Researcher: An arginine on one of the target's helices faces a cluster of acidic binder side chains. The target is a divergent polysaccharide deacetylase family protein from Photobacterium: MAKSRVLRKWALALVFASLGAPSGAFAAKLAIVIDDLGYQPMPEALSALPAQISVSILPDTPYDQATSQLAHRQRRDVLLHMPMEPLHRAPLEMATLTRQMDQQTFQRTLRSGLARVPDAIAVNNHMGSALTQNPQAMGWVMEVLSEQGLFFLDSRTTAKSVALKQAERQNVPALRRHVFLDHLSTEKFISQQLSRAIRQAKTNGYAIAIGHPYPVTLDVLGQALPQLEAQGIQLVRLSELSPSY

The starting design is a 94-residue minibinder: SRERLLRLMADYMSFFDRAYSDKQRGYLREKYREAAEFEGEEFREAFQDLAEDAALFFEEYYEEEYGNASAKLERLRARQQRFVRRIRRELRRL

Modeller: That is Arg196. All structures and binding changes here are computed, not measured. Residues numbered above 150 are the target's, and the rest are the binder's. The binder's third helix meets Arg196, Arg199, Phe189 and Lys188, while its second helix and the following loop reach His183, Ala159 and Lys160. Each step is compared with the incumbent, the best design so far.

Researcher: I need a binder predicted to be at least as good as the incumbent. Does F38Q+E42W+E52Q clear that bar?

Modeller: No, it falls far short, with no reliable docking predicted. Binder Phe38 originally rests on target Ala159, Glu42 grazes Arg156, and Glu52 forms salt bridges with Arg196 and Arg199. No single mutation can be blamed.

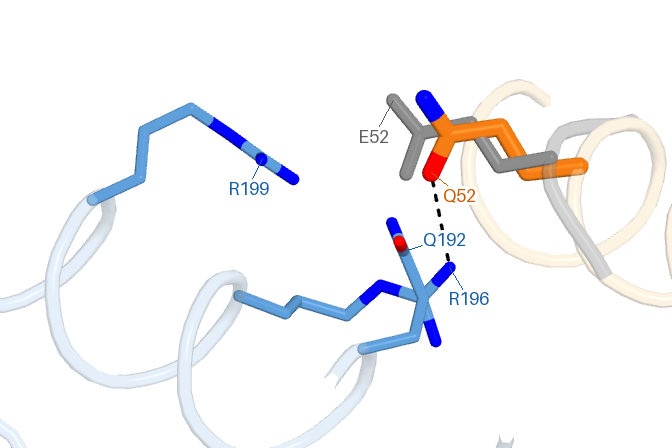
E52Q near target Gln192, Arg196 and Arg199, with the old side chain gray, the new one orange and target residues blue. Here and below, any dashes link polar atoms that lie close in one sampled model; only those that persist from model to model count as bonds in the text.

Researcher: Is F57R predicted to bind worse than the incumbent?

Modeller: Yes, far worse, and the model cannot place it with confidence. Phe57 lies against target Leu184 and Phe189, and that oily patch probably cannot accommodate a charge.

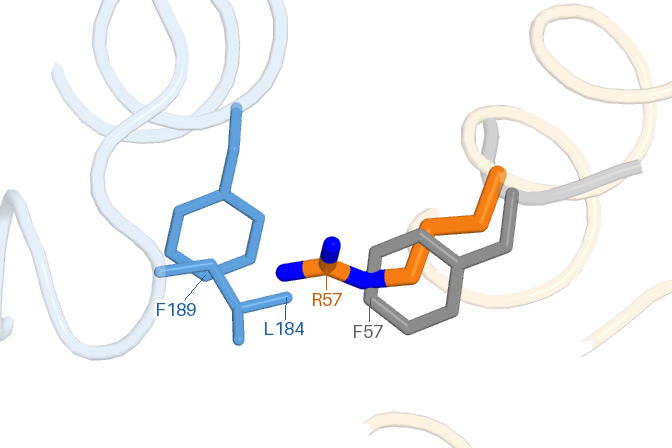
F57R overlaid on the earlier pose, beside target Leu184 and Phe189.

Researcher: Would F38L count as affinity-maturing in the model?

Modeller: No, it erodes predicted affinity. The loop's phenylalanine covers target Ala159, whereas leucine only brushes it here, suggesting lost nonpolar contact.

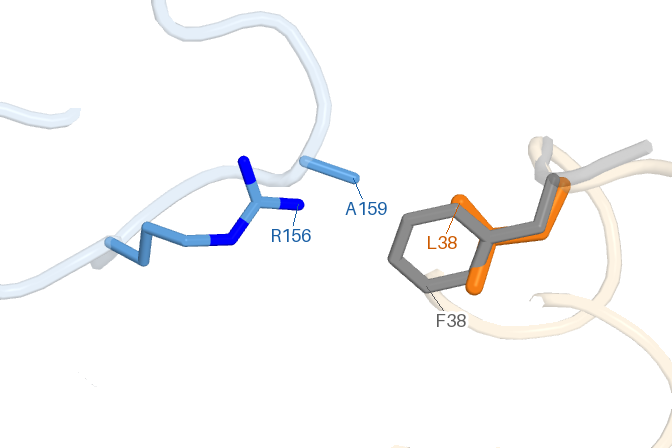
F38L near target Arg156 and Ala159.

Researcher: If the incumbent acquires D49N, which way does predicted binding move?

Modeller: Upward, so this becomes the incumbent. Asn49 keeps the backbone hydrogen bond and packing with target Arg196, and trades the salt bridge for another hydrogen bond. Binder Glu45 also gains a hydrogen bond to Gln200. With Glu52 and Asp53 already pairing with Arg196, a third acid may be surplus.

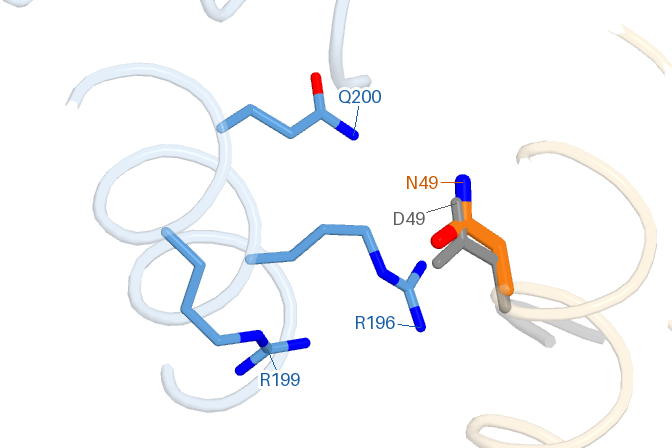
D49N near target Arg196, Arg199 and Gln200.

Researcher: Does Y27N+E30F+E42A+D53N at least match the incumbent in the predictions?

Modeller: No, it falls far below, without a credible modelled complex. In the incumbent, Tyr27 sits against target His183 and Phe189, Glu42 now pairs with Arg156, and Asp53 bonds to Gln192, Gln193 and Arg196. Glu30 has no stable contact. Several losses could contribute.

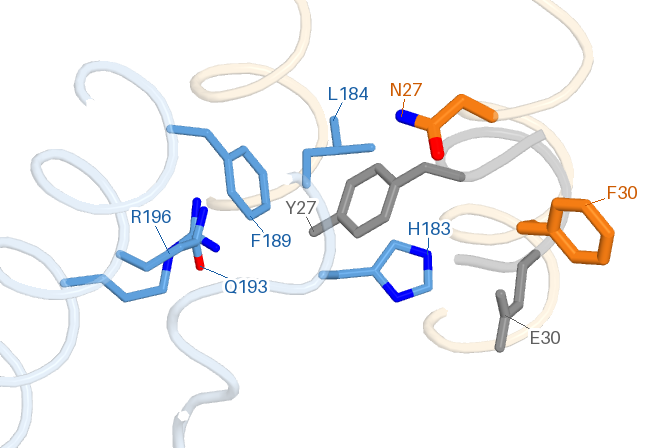
Y27N+E30F overlaid on the earlier pose, with target His183, Leu184, Phe189, Gln193 and Arg196.

Researcher: Is F38L+N49D+L56F expected to be a weaker binder?

Modeller: Yes, it is predicted to be weaker. Leu38 still contacts target Ala159, Phe56 adds Lys188 to leucine's contacts with Phe189 and Gln192, and Glu37 gains a salt bridge to Lys160. But the Glu45–Gln200 and Asp53–Gln192 hydrogen bonds go, as does Glu60's packing on Lys188. Leu38 and Asp49 have each already fared worse than the residues they replace, so this says little about Phe56.

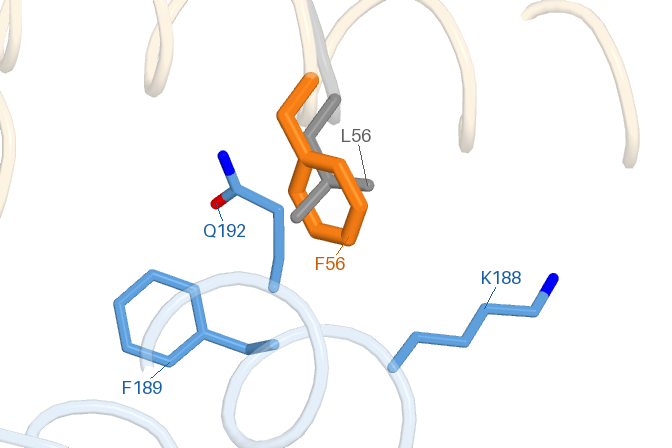
L56F near target Lys188, Phe189 and Gln192.

Researcher: Does F38M mature the computed affinity?

Modeller: No, it stays about flat, and the incumbent keeps Phe38. Methionine preserves the contact with target Ala159, and Glu37 pairs with Lys160. A long, flexible nonpolar chain can apparently stand in for the ring.

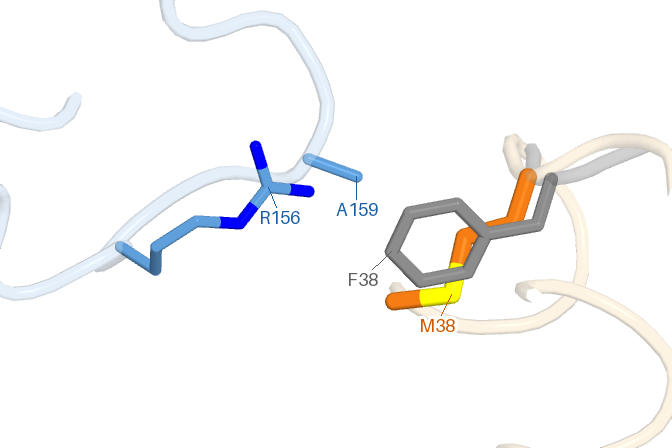
F38M near target Arg156 and Ala159.

Researcher: Suppose the incumbent takes on E34F. Where does binding go?

Modeller: Downward, the model predicts. Glu34, on the second helix, only skims target Arg156 and Ala159, while phenylalanine settles against Thr158 and Ala159. The added contact does not explain the decline.

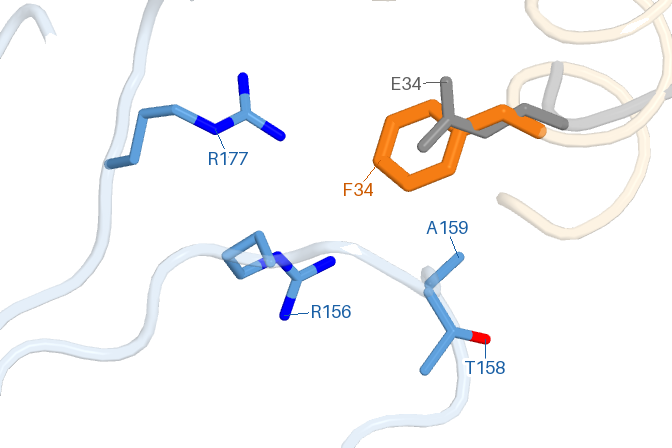
E34F near target Arg156, Thr158, Ala159 and Arg177.

Researcher: Does E42L hold up against the incumbent?

Modeller: No, its predicted binding falls short. Glu42, on the third helix, forms a salt bridge with target Arg156, and leucine finds no lasting partner. A new Glu37–Lys160 salt bridge apparently fails to compensate.

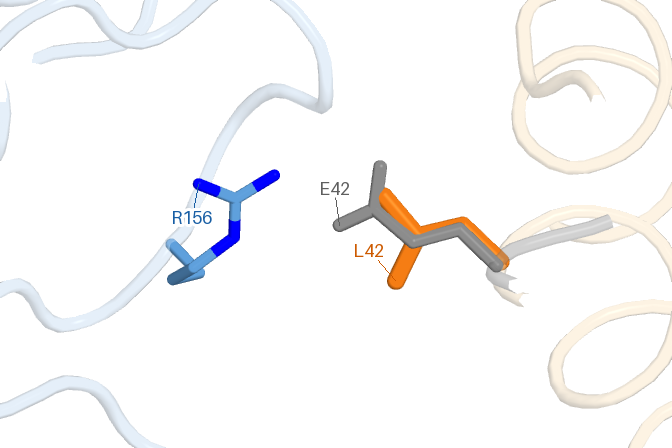
E42L beside target Arg156.

Researcher: Is E42L+E45K+E52N+E63S worse in the model?

Modeller: Yes, far worse, with no dependable binding position predicted. The four glutamates engage target Arg156, Gln200, the Arg196 and Arg199 pair, and Lys188, respectively. Removing so much negative charge opposite a basic surface is the likely problem, though the individual effects are unresolved.

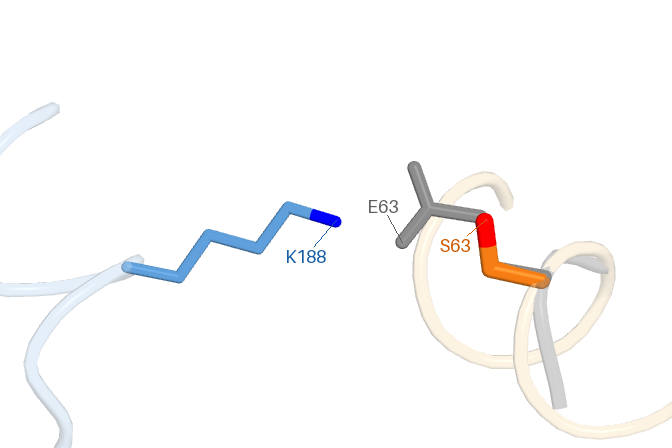
E63S overlaid on the earlier pose, beside target Lys188.

Researcher: Would Q24E+L56F+F57L be affinity-maturing?

Modeller: Yes, it raises predicted affinity, and all three mutations enter the incumbent. Position 24 barely reaches target Leu184 either way. Phe56 adds Lys188 to the contacts with Phe189 and Gln192, while Leu57 keeps Leu184 but gives up Phe189. Binder Lys23 and Tyr27 now also lean on Leu184, and Asp53 loses its hydrogen bond to Gln192. Shifting the ring one position may improve the fit, but no mutation is isolated.

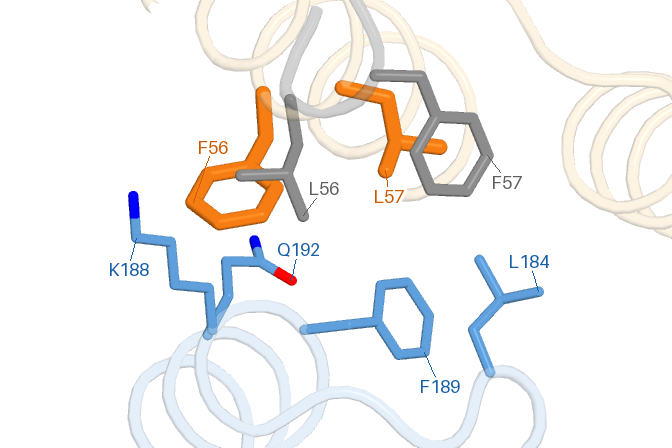
L56F+F57L near target Leu184, Lys188, Phe189 and Gln192.

Researcher: If E52Q alone is added, how does predicted binding move?

Modeller: Sharply downward. Salt bridges to target Arg196 and Arg199 give way to a hydrogen bond with Arg196 only. Glutamine is about the same size as glutamate, so the charge appears to be what matters. The acid-to-amide swap that helps at position 49 does not transfer.

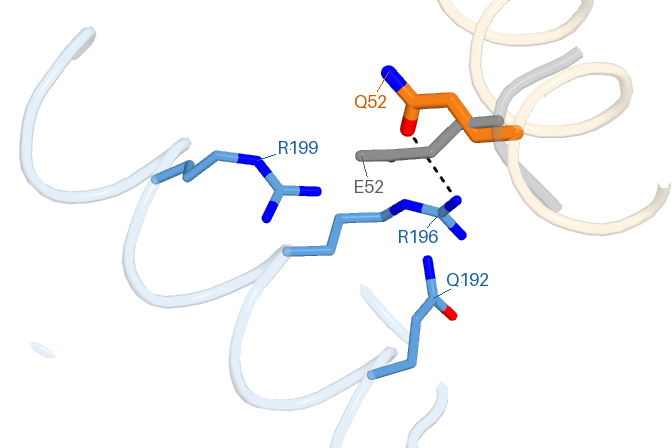
E52Q near target Gln192, Arg196 and Arg199.

Researcher: Does E37L+F38P+E52D reach the incumbent's level?

Modeller: No, it is predicted to fall far short, and its placement is uncertain. Glu37 and Phe38 normally rest on target Lys160 and Ala159. Asp52 keeps the charge but may be too short to span both arginines, and proline may distort the loop. These effects cannot be separated.

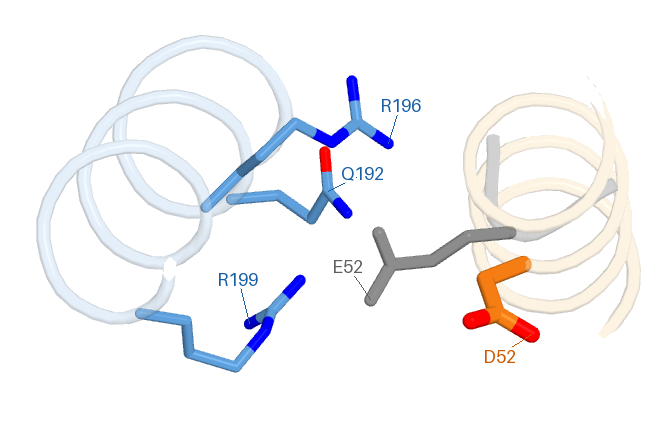
E52D overlaid on the earlier pose, with target Gln192, Arg196 and Arg199.

Researcher: Does E24K+E37Q+F38W+E52Q bind worse?

Modeller: Yes, far worse by prediction, with no trustworthy docking. It alters the side chains facing target Leu184, Lys160 and Ala159, and neutralizes the partner of Arg196 and Arg199. E52Q is very costly on its own, so the other mutations cannot be judged.

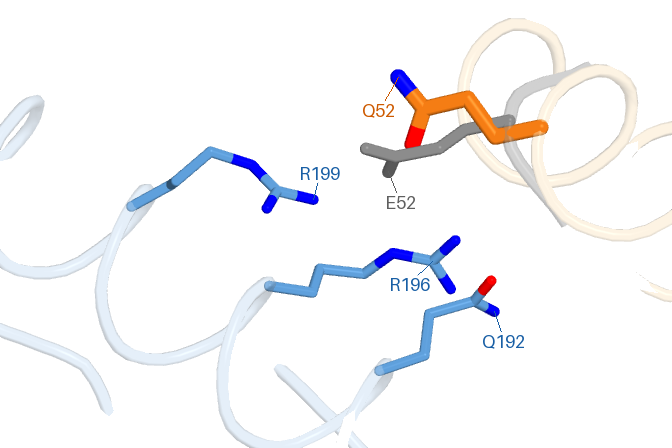
E52Q with target Gln192, Arg196 and Arg199.

Researcher: Is K31Q+E34F+F38L an affinity-maturing change?

Modeller: Yes, predicted affinity improves, making this the incumbent. Gln31 lightly touches target His183, where lysine has no regular contact. Phe34 lies across Arg156, Thr158 and Ala159, where glutamate just grazes Ala159, and Leu38 maintains the loop's contact with Ala159. E34F and F38L each lose ground alone on earlier designs. Perhaps the smaller Leu38 makes room for the new ring, although Gln31 and the intervening mutations could also matter.

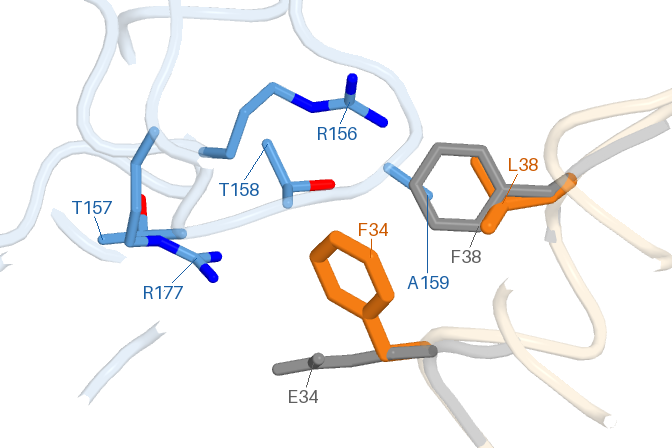
E34F+F38L with the old binder overlaid on the new pose, near target Arg156, Thr158, Ala159 and Arg177.

Researcher: With R2K+E37D+A51V+E60L, which direction does binding take?

Modeller: Upward in the model, and these mutations are kept. Positions 2 and 51 make no consistent target contact before or after. Asp37 still rests on target Lys160 but loses the salt bridge, and the Glu42–Arg156 bridge also disappears. Leu60 packs against Lys188 as glutamate does, and may better suit the lysine's hydrocarbon stem. The contacts do not clearly explain the gain.

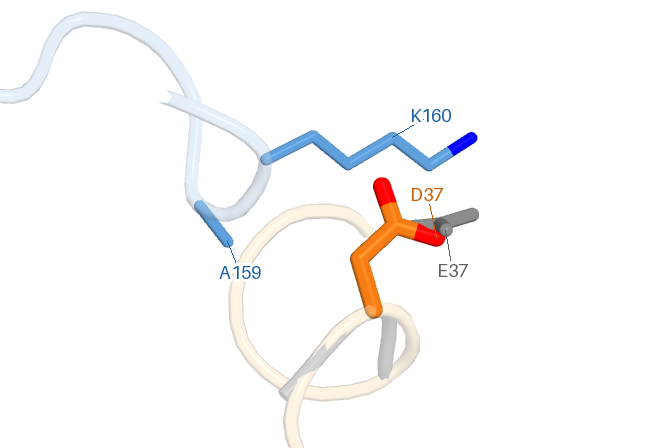
E37D near target Ala159 and Lys160.

Researcher: Which design comes out best overall?

Modeller: That last one, with a confidently modelled interface and far better predicted binding than the start. It carries R2K+Q24E+K31Q+E34F+E37D+F38L+D49N+A51V+L56F+F57L+E60L: SKERLLRLMADYMSFFDRAYSDKERGYLREQYRFAADLEGEEFREAFQNLVEDAAFLFELYYEEEYGNASAKLERLRARQQRFVRRIRRELRRL

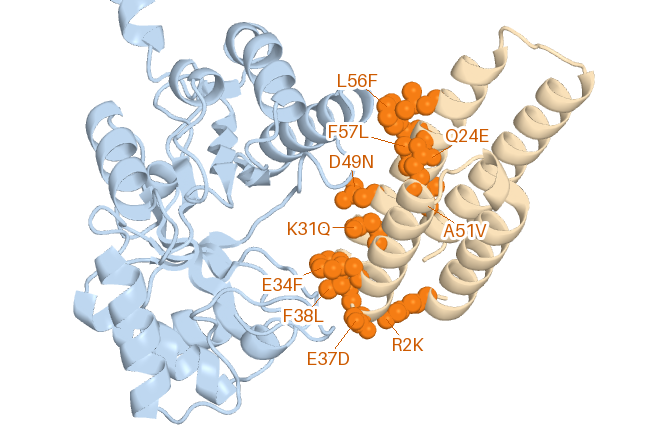
The final complex, with the target pale blue, the binder pale orange and side chains that differ from the start as orange spheres.

Researcher: What does this target want from a binder?

Modeller: The predictions favor glutamate at binder position 52, bridging target Arg196 and Arg199, with neutral Asn49 hydrogen bonding beside it. Asp53 pairs with Arg196 and Glu63 with Lys188, though neither is tested alone.

They also favor largely nonpolar cover for the surface from His183 to Gln192, supplied by Tyr27, Phe56, Leu57 and Leu60. At the target's loop from Arg156 to Lys160, Phe34 and Leu38 do well in combination, with Asp37 alongside.

They argue against neutralizing Glu52, putting arginine at 57, or stripping several acids at once. Leucine at 42 is also disfavored, although the Glu42 salt bridge is absent from the best design. Bulky neighbors are best judged together, since a mutation that lowers predicted binding alone can belong to a better combination.